# Shaping a minibinder against 4a-hydroxytetrahydrobiopterin dehydratase

The target, 4a-hydroxytetrahydrobiopterin dehydratase: MRNAATGSTKRSIRAETAAGTTATSGDEHVALHEKRCVPCEGGVPPLTADEQAPLLAELNDDWNVVSDHHLERTWGFDDFAAAIEFVNAAGAVCEEQFHHADFDFGWGRAKVTIWTHKIDGLTESDFVLAAKLDQI

The starting binder, a 92-residue miniprotein: GKKSSAEKAAEYRKEIDELRKELAERAKEAGMTGGDWEKYKEAFPQLILRILRLLYRLMRGKPDININEVFRFNEKTNTFEFDESKVKYAAQ

Backbone model:
């Protein structure tokens, strides 16, 4: 099972159907980093602070919600090569999920900013993307 | 080196207590009175989110956290007091 659900077809084996045999309560928690980003339907309100809080609980402490509008985190690195390597890996995740972030990076640092442009605010997919970036 | 559940919980409680004190200090400096949580959420959104984030980590299961009940306003001291026992769960 297991590397990511991300387009890998190497394990189309029955084990992936085990979700039906797992003793899940009807709302068993799926970790954010294991979910998929979904397209925003538009016309819906952004998540409220009460809705954001449990999602933030699954993220690295360095993520912040800014102005009730976007997620932001800055990573530190030893040099530029490490920073650009991170940005390339993060960009690949964004492309795989078709949910994108803004990047501002240079020697020893990278800042990532995430929001859903269609609603000019935060959706669950923004938090899912952030959680996947925490895995890098 | 993975910390035990008890050690993580102790750290979360310590951090919540530190943030509660900071919230009380900032509210005092702003001259805020009474227990109008909507004004406190508006005035200190980052502190509130940090506290809620830690509460969700501390409280196992699927908590239903009402910050007005968990951080009760003490009219005698004009401050909020943290009461962990007021966190509710879908199944106790």
């Amino acid at each position: 099972m297991r590397n990511a659900a991300t387009g890998s077809t190497k394990r189309s084996i029955r084990a992936e159907t085990a979700a039906g045999t797992t003793a899940t309560s009807g709302d068993e928690h799926v970790a954010l980093h294991e979910k998929r980003c979904v397209p925003c339907e538009g016309g819906v309100p952004p998540l409220t602070a009460d809705e954001q809080a449990p999602l933030l609980a699954e993220l690295n402490d360095d993520w912040n919600v800014v102005s009730d509008h976007h997620l932001e985190r800055t990573w530190g690195f030893d040099d530029f090569a490490a920073a650009i390597e991170f940005v390339n890996a993060a960009g690949a995740v964004c492309e795989e999920q078709f949910h994108h972030a803004d990047f501002d990076f240079g020697w020893g640092r990278a800042k990532v900013t995430i929001w859903t442009h269609k609603i000019d605010g935060l959706t669950e997919s923004d938090f899912v993307l952030a959680a996947k970036l925490d895995q890098i | 080196g993975k910390k035990s559940s008890a050690e993580k919980a102790a750290e979360y409680r310590k951090e919540i207590d530190e943030l509660r004190k900071e919230l009380a200090e900032r509210a005092k400096e702003a001259g805020m009175t009474g227990g109008d949580w909507e004004k406190y959420k508006e005035a200190f959104p980052q502190l509130i989110l940090r506290i809620l984030r830690l509460l969700y980590r501390l409280m196992r299961g699927k908590p239903d956290i009402n910050i007005n009940e968990v951080f009760r306003f003490n009219e005698k001291t004009n401050t909020f007091e943290f009461d962990e026992s007021k966190v509710k769960y879908a199944a106790q």

The site on the target comprised a helix running from Ala49 to Ala57, a loop containing Asp61, and a strand at Val65 and Val66 leading into Ser67 and Asp68. The starting binder met it mainly with helix 3, and also with Lys41 of helix 2. All structures and binding outcomes here were predicted from modeled complexes, and none was measured. Each candidate was compared with the parent sequence, meaning the best design up to that point.

## The target's strand and the start of its helix

The first candidate changed binder Gln46 to Asn. This glutamine, in helix 3, hydrogen-bonded to the backbone of target Val65. The variant was predicted to lose affinity and was set aside. It had no reliable placement on the target. Asparagine carries the same amide on a side chain one carbon shorter, so it may have fallen short of Val65 in this pose.

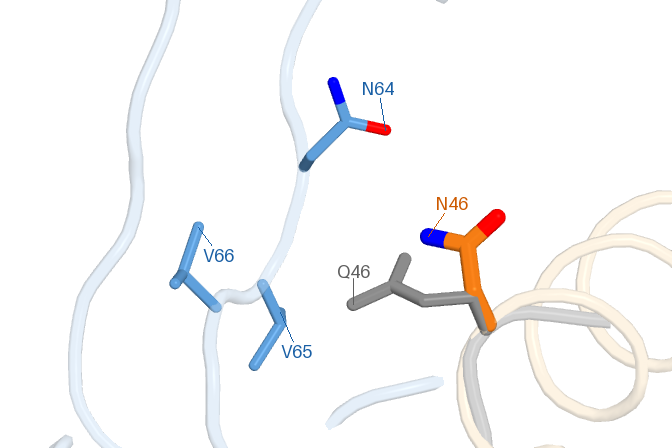
Gln46 to Asn, overlaid on the parent's pose near target Asn64, Val65 and Val66, with the old side chain gray, the new one orange and target residues blue. Each close-up shows one of several predicted models, with close polar atoms joined by dashes; the description keeps to bonds found in a majority of the models.

Next came Lys41 to Tyr, replacing a binder lysine that formed a salt bridge with target Asp50. The predicted change in binding was a large increase, and this became the parent sequence. Tyr41 packed against target Ala49 and hydrogen-bonded to Asp68. The pose shifted, bringing binder Trp37 onto target Ala49 and Asp50, while binder Arg53 stopped packing on Asp61. A ring that buried surface and offered a hydroxyl was probably worth more than an exposed charge pair.

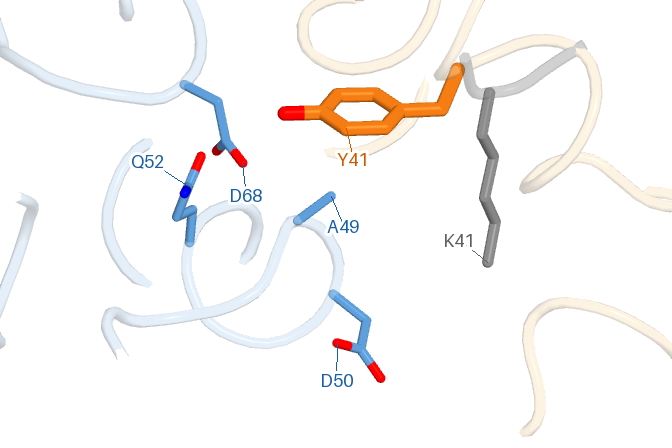
Lys41 to Tyr, with target Ala49, Asp50, Gln52 and Asp68.

## The binder's third helix and the Asp61 loop

One candidate combined Gln46 to Tyr, Arg53 to His and Pro63 to Gly. Binder Gln46 now only grazed target Asn64 and Val65, and Pro63, in a loop, had no lasting contact. Arg53 packed on target Leu56 and Ala57 and hydrogen-bonded to the backbones of Leu56, Leu59, Asn60 and Trp63. Binding dropped sharply, per the model, and the edits were discarded. No dependable pose emerged. Histidine could hardly have reproduced arginine's reach, but the three effects could not be separated.

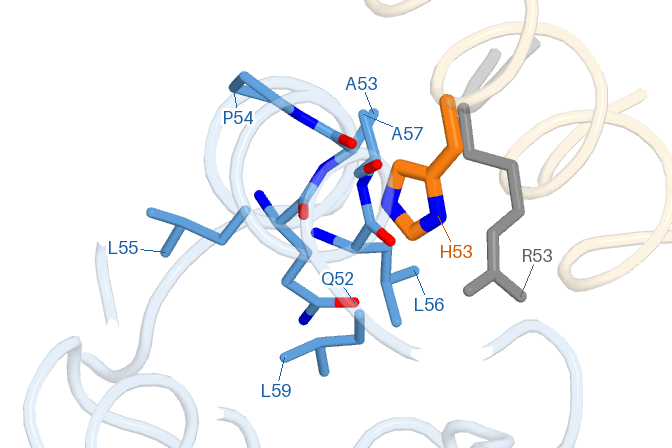
Arg53 to His, overlaid on the parent's pose near target Ala53, Leu56, Ala57 and Leu59.

Binder Arg50 to Leu altered a helix 3 residue that had no persistent contact with the target. The computed binding outlook was strongly negative, so Arg50 stayed. The variant could not be placed with confidence, and the contacts did not explain why. Removing a positive charge near an acidic site was one possible cause.

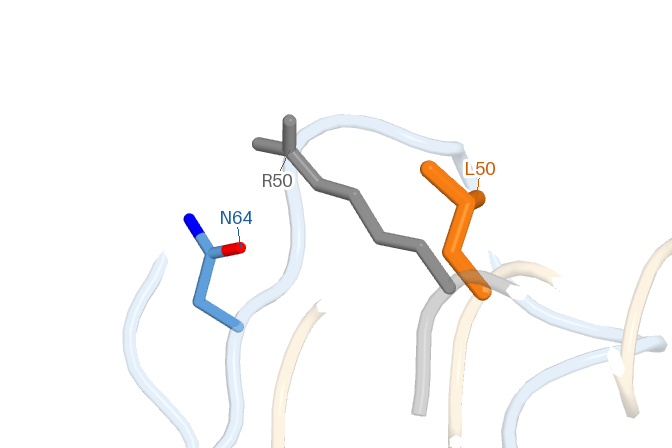
Arg50 to Leu, overlaid on the parent's pose near target Asn64.

The next candidate carried Glu42 to His, Gln46 to Asn and Arg53 to Lys. Binder Glu42, in helix 2, made no regular contact, Gln46 brushed the target's strand, and Arg53 held its backbone hydrogen bonds. By the model's reckoning, this variant was a stronger binder than the parent sequence, and all three edits were carried forward.

His42 remained out of contact, and Asn46 lightly touched target Val65. Lys53 gave up the backbone bonds but still packed on target Leu56 and Ala57, and it formed a salt bridge with Asp61. This comparison could not credit any one edit. It did show that Asn46, unfavorable alone in the starting design, could be accommodated in a different setting.

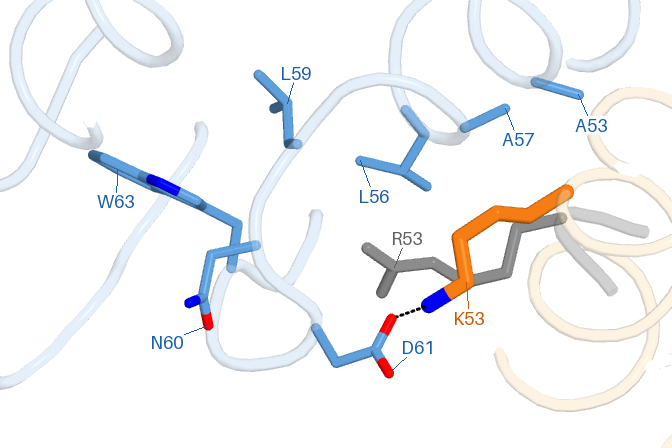
Arg53 to Lys, with target Leu56, Ala57, Asn60, Asp61 and Trp63.

Binder Lys53 to Glu reversed the charge of the residue that lay across target Leu56 and Ala57 and paired with Asp61. The variant was predicted to lose much of its affinity and was not kept. The model found no convincing pose. A carboxylate here would have faced Asp61 and a cluster of backbone carbonyls, so repulsion was a likely cause.

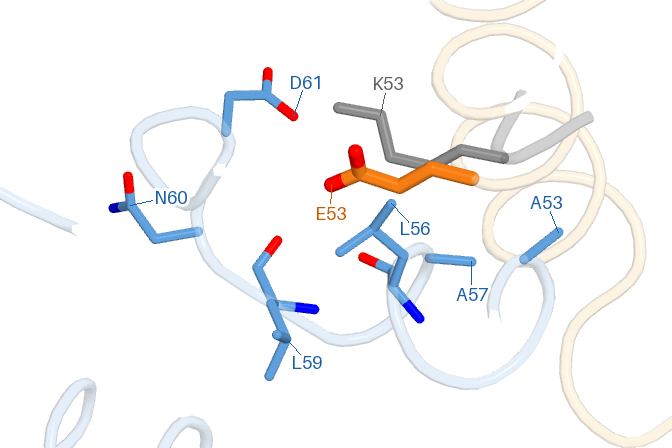
Lys53 to Glu, overlaid on the parent's pose near target Leu56, Ala57 and Asp61.

## Around the central hydrophobic patch

Binder Leu49 to Met edited the middle of the interface, where the leucine packed on target Ala49, Ala53, Leu56 and Val65. The modeled change in binding was an increase, making this the parent sequence. Met49 retained all four contacts and added target Gln52. Elsewhere, binder Tyr41 gained packing on target Asp68, and Asn46 hydrogen-bonded to the backbone of Ser67. The unbranched, flexible methionine probably fitted the patch more closely and let its neighbors settle.

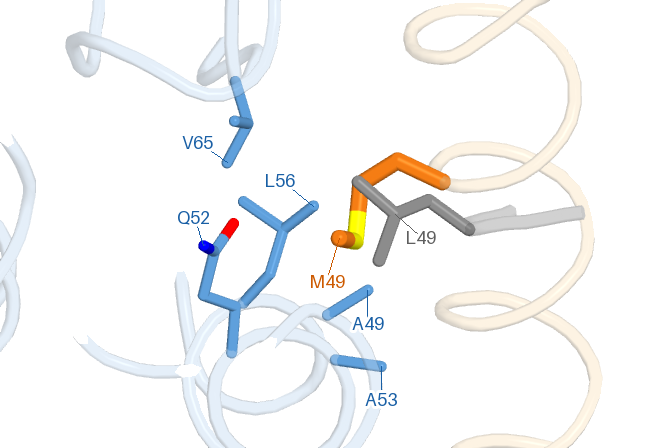
Leu49 to Met, with target Ala49, Gln52, Ala53, Leu56 and Val65.

Binder Pro45 to Thr replaced a proline near the start of helix 3 that only skimmed target Ser67 and Asp68. With this edit, binding fell steeply in the model, and the proline stayed. Thr45 packed on target Asp68, but binder Trp37 lost its contact with Asp50 and Asn46 lost its bond to Ser67. Proline's rigid backbone may have been positioning those residues, a job that one added contact could not replace.

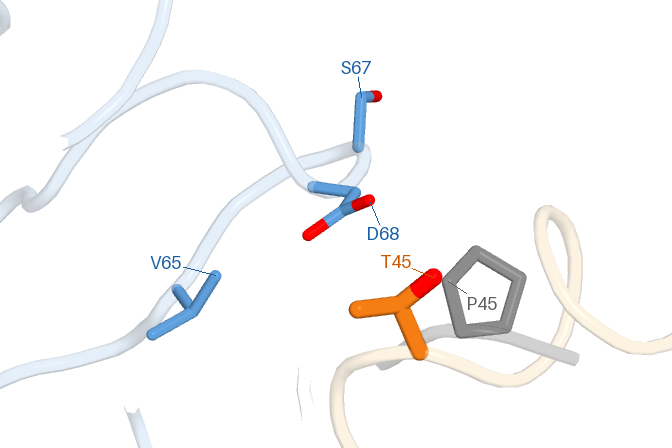
Pro45 to Thr, with target Val65, Ser67 and Asp68.

Binder Lys53 to Arg restored the starting residue. In this parent sequence the lysine packed on target Leu56 and Ala57, though its salt bridge was no longer evident. The predicted outlook for binding was negative, and lysine was retained. Arg53 kept the packing and hydrogen-bonded to the backbones of target Leu56, Asn60 and Trp63. However, binder Tyr41 lost its packing on Asp68, Asn46 its bond to Ser67, and Met49 its contact with Val65. The bulkier arginine seemed to gain local bonds at the expense of the fit along the strand.

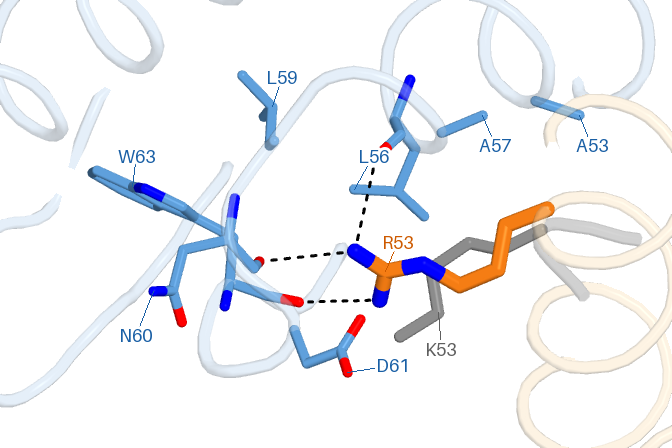
Lys53 to Arg, with target Leu56, Ala57, Asn60, Asp61 and Trp63.

Another candidate joined Gly35 to Asp, Lys53 to Arg and Met59 to Ser. Binder Gly35, in a loop, and Met59, in helix 3, had no sustained target contact, while Lys53 rested on Leu56 and Ala57. The model rated this a far weaker binder than the parent sequence, which stood. Its position on the target was uncertain. Arginine alone had cost less, so one or both of the other edits probably added harm, perhaps by disturbing the binder's fold.

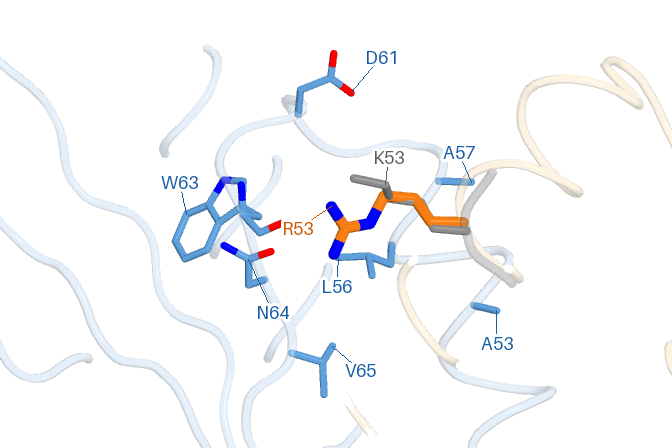
Lys53 to Arg, overlaid on the parent's pose near target Leu56, Ala57, Asp61 and Trp63.

## Along the target's helix, from Asp50 to Ala57

Binder Ile67 to His changed a loop residue that packed on target Asp50. The variant was expected to lose affinity and was dropped. His67 hydrogen-bonded to Asp50, but binder Trp37 no longer packed against that residue. An exposed hydrogen bond competes with water, and this one apparently did not repay the lost packing.

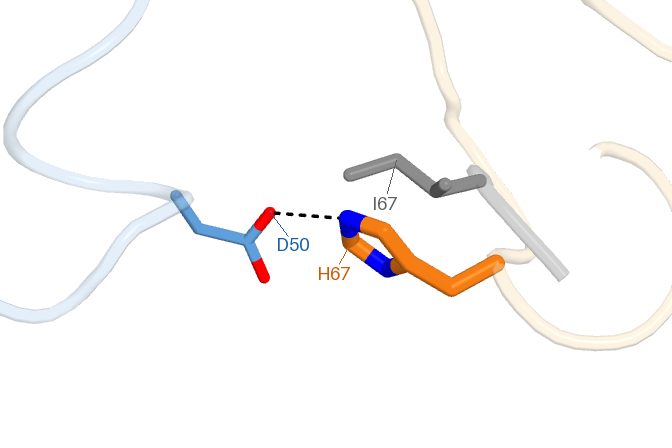
Ile67 to His beside target Asp50, with the old binder overlaid on the new pose.

Binder Arg57 to Val shortened a helix 3 residue that packed on target Ala57, hydrogen-bonded to the backbones of Ala57 and Leu59, and formed a salt bridge with Asp61. The computed change in binding was a decrease, so arginine remained. Val57 kept only the packing on Ala57, and the pose moved. Short and nonpolar, valine presumably could not secure this end of the interface.

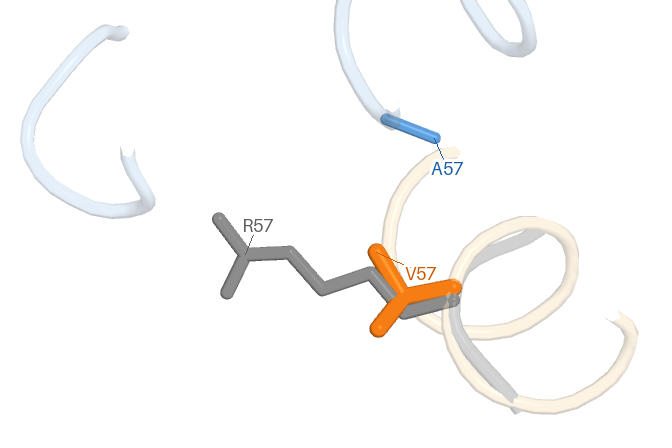
Arg57 to Val beside target Ala57, with the old binder overlaid on the new pose.

Binder Lys53 to His put a ring where the lysine lay over target Leu56 and Ala57. Binding dropped a long way, according to the model, and the edit was rejected. His53 touched the same two residues. Binder Arg57 gained packing on target Asp61, while Leu52 lost its contact with Ala53. These small changes did not fully explain the loss, but histidine is shorter and mostly uncharged, which may have suited the acidic loop poorly.

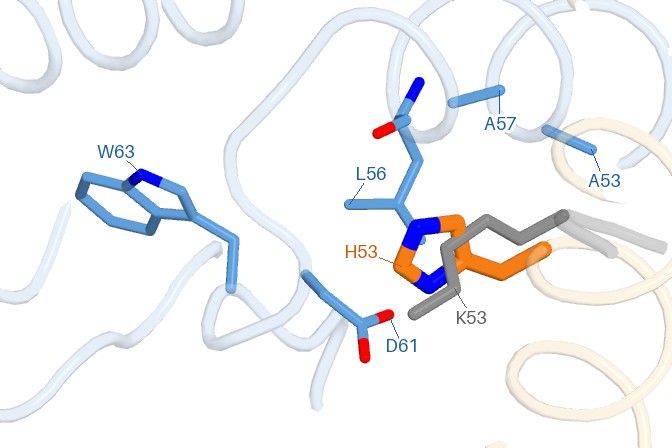
Lys53 to His, with target Ala53, Leu56, Ala57, Asp61 and Trp63.

Asn46 to Glu, Leu52 to Ile and Lys53 to Arg then came together. Binder Asn46 bonded to the backbone of target Ser67, Leu52 packed on Ala49 and Ala53, and Lys53 on Leu56 and Ala57. The modeled outlook was very unfavorable, and none of the edits was kept. No trustworthy pose was found. Beyond arginine's earlier cost, an acid near target Asp68 or a beta-branched residue within the helix could have contributed.

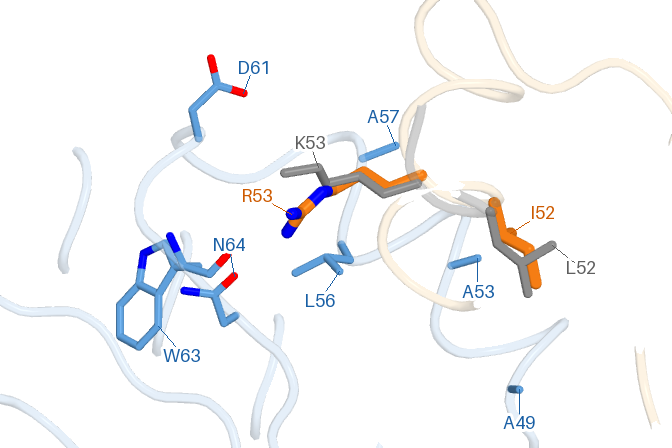
Lys53 to Arg and Leu52 to Ile, overlaid on the parent's pose near target Ala49, Ala53, Leu56 and Ala57.

## The edge at Ser67 and Asp68

Binder Asn46 to Phe exchanged the amide that bonded to the backbone of target Ser67 for an aromatic ring. By the model's reckoning, the variant bound more weakly than the parent sequence, so asparagine stayed. Phe46 packed on target Val66 but could not make the hydrogen bond, and binder Met49 lost its contact with Val65. The ring may have held the helix slightly off the strand.

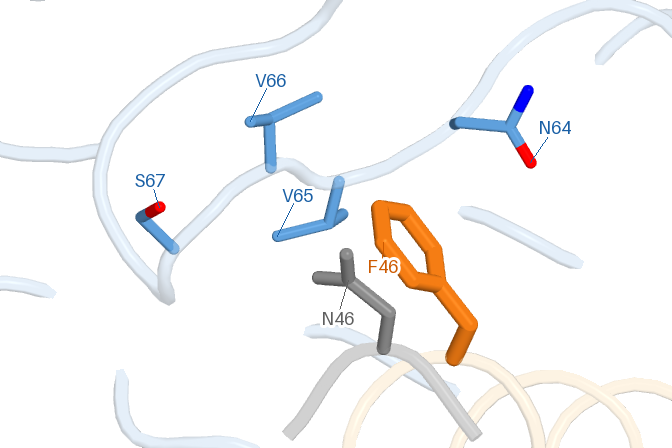
Asn46 to Phe, with target Asn64, Val65, Val66 and Ser67.

Binder Tyr41 to His substituted a smaller ring for one that packed on target Ala49 and Asp68 and hydrogen-bonded to Asp68. The variant was predicted to suffer a large loss of affinity and was passed over. His41 kept both packing contacts but not the hydrogen bond. New contacts, from binder Pro45 to target Ser67 and from Lys53 to the backbone of Asp61, did not compensate. The reach of tyrosine's hydroxyl probably mattered.

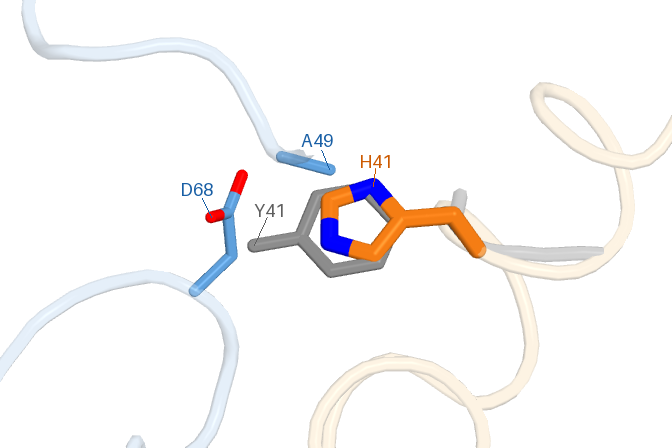
Tyr41 to His between target Ala49 and Asp68, with the old binder overlaid on the new pose.

Binder Tyr41 to Lys returned the starting residue to the position spanning target Ala49 and Asp68. The predicted change in binding was a large decrease, and tyrosine was kept. The variant had no well-defined pose. Despite the nearby aspartates, a positive charge again seemed a poor substitute for a ring with a hydroxyl.

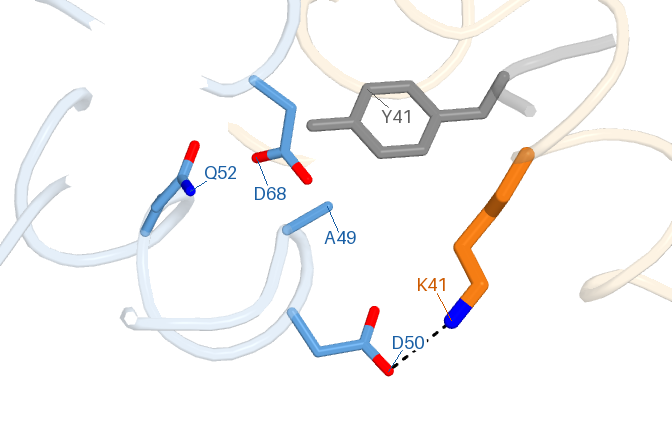
Tyr41 to Lys, with target Ala49, Asp50, Gln52 and Asp68.

## The interface as a whole

The best design overall was the candidate that introduced Met49: GKKSSAEKAAEYRKEIDELRKELAERAKEAGMTGGDWEKYYHAFPNLIMRILKLLYRLMRGKPDININEVFRFNEKTNTFEFDESKVKYAAQ

It carried Lys41 to Tyr, Glu42 to His, Gln46 to Asn, Leu49 to Met and Arg53 to Lys. It was predicted to bind far better than the starting design, and its interface was modeled with confidence.

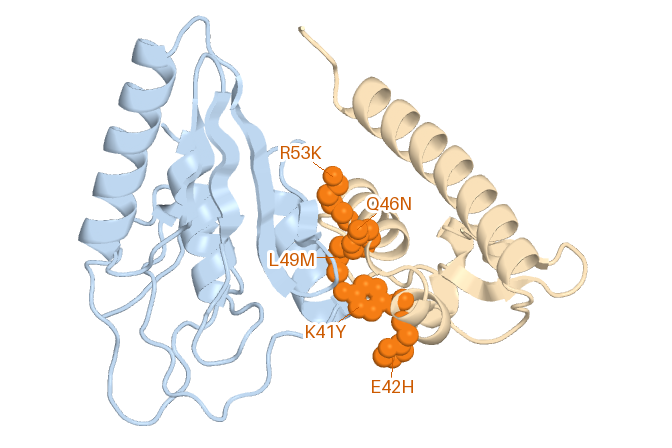
The final complex, with the target pale blue, the binder pale orange and the side chains that differ from the start as orange spheres.

The predictions favored close packing along the target's helix, with polar anchors at both ends. In the center, binder Met49 covered the patch from target Ala49 to Leu56 and Val65, alongside Leu52 on Ala49 and Ala53 and Tyr56 on Ala53 and Pro54. At one end, the model preferred tyrosine at binder position 41, bonded to target Asp68, with Trp37 and Ile67 packed around Asp50. A small amide at position 46 suited the target's Ser67 backbone once the surrounding edits were in place. At the other end, long cationic side chains were favored: lysine at 53, over target Leu56 and Ala57, and arginine at 57, reaching Asp61 and the nearby backbone.

The predictions argued against histidine or lysine at binder position 41, phenylalanine at 46, valine at 57 and histidine at 67. At 53, they strongly disfavored glutamate and histidine, and even arginine fell behind lysine. They also favored leaving Pro45 and Arg50 alone, although those residues made little or no contact, and they gave no reward to new hydrogen bonds that came at the cost of packing elsewhere.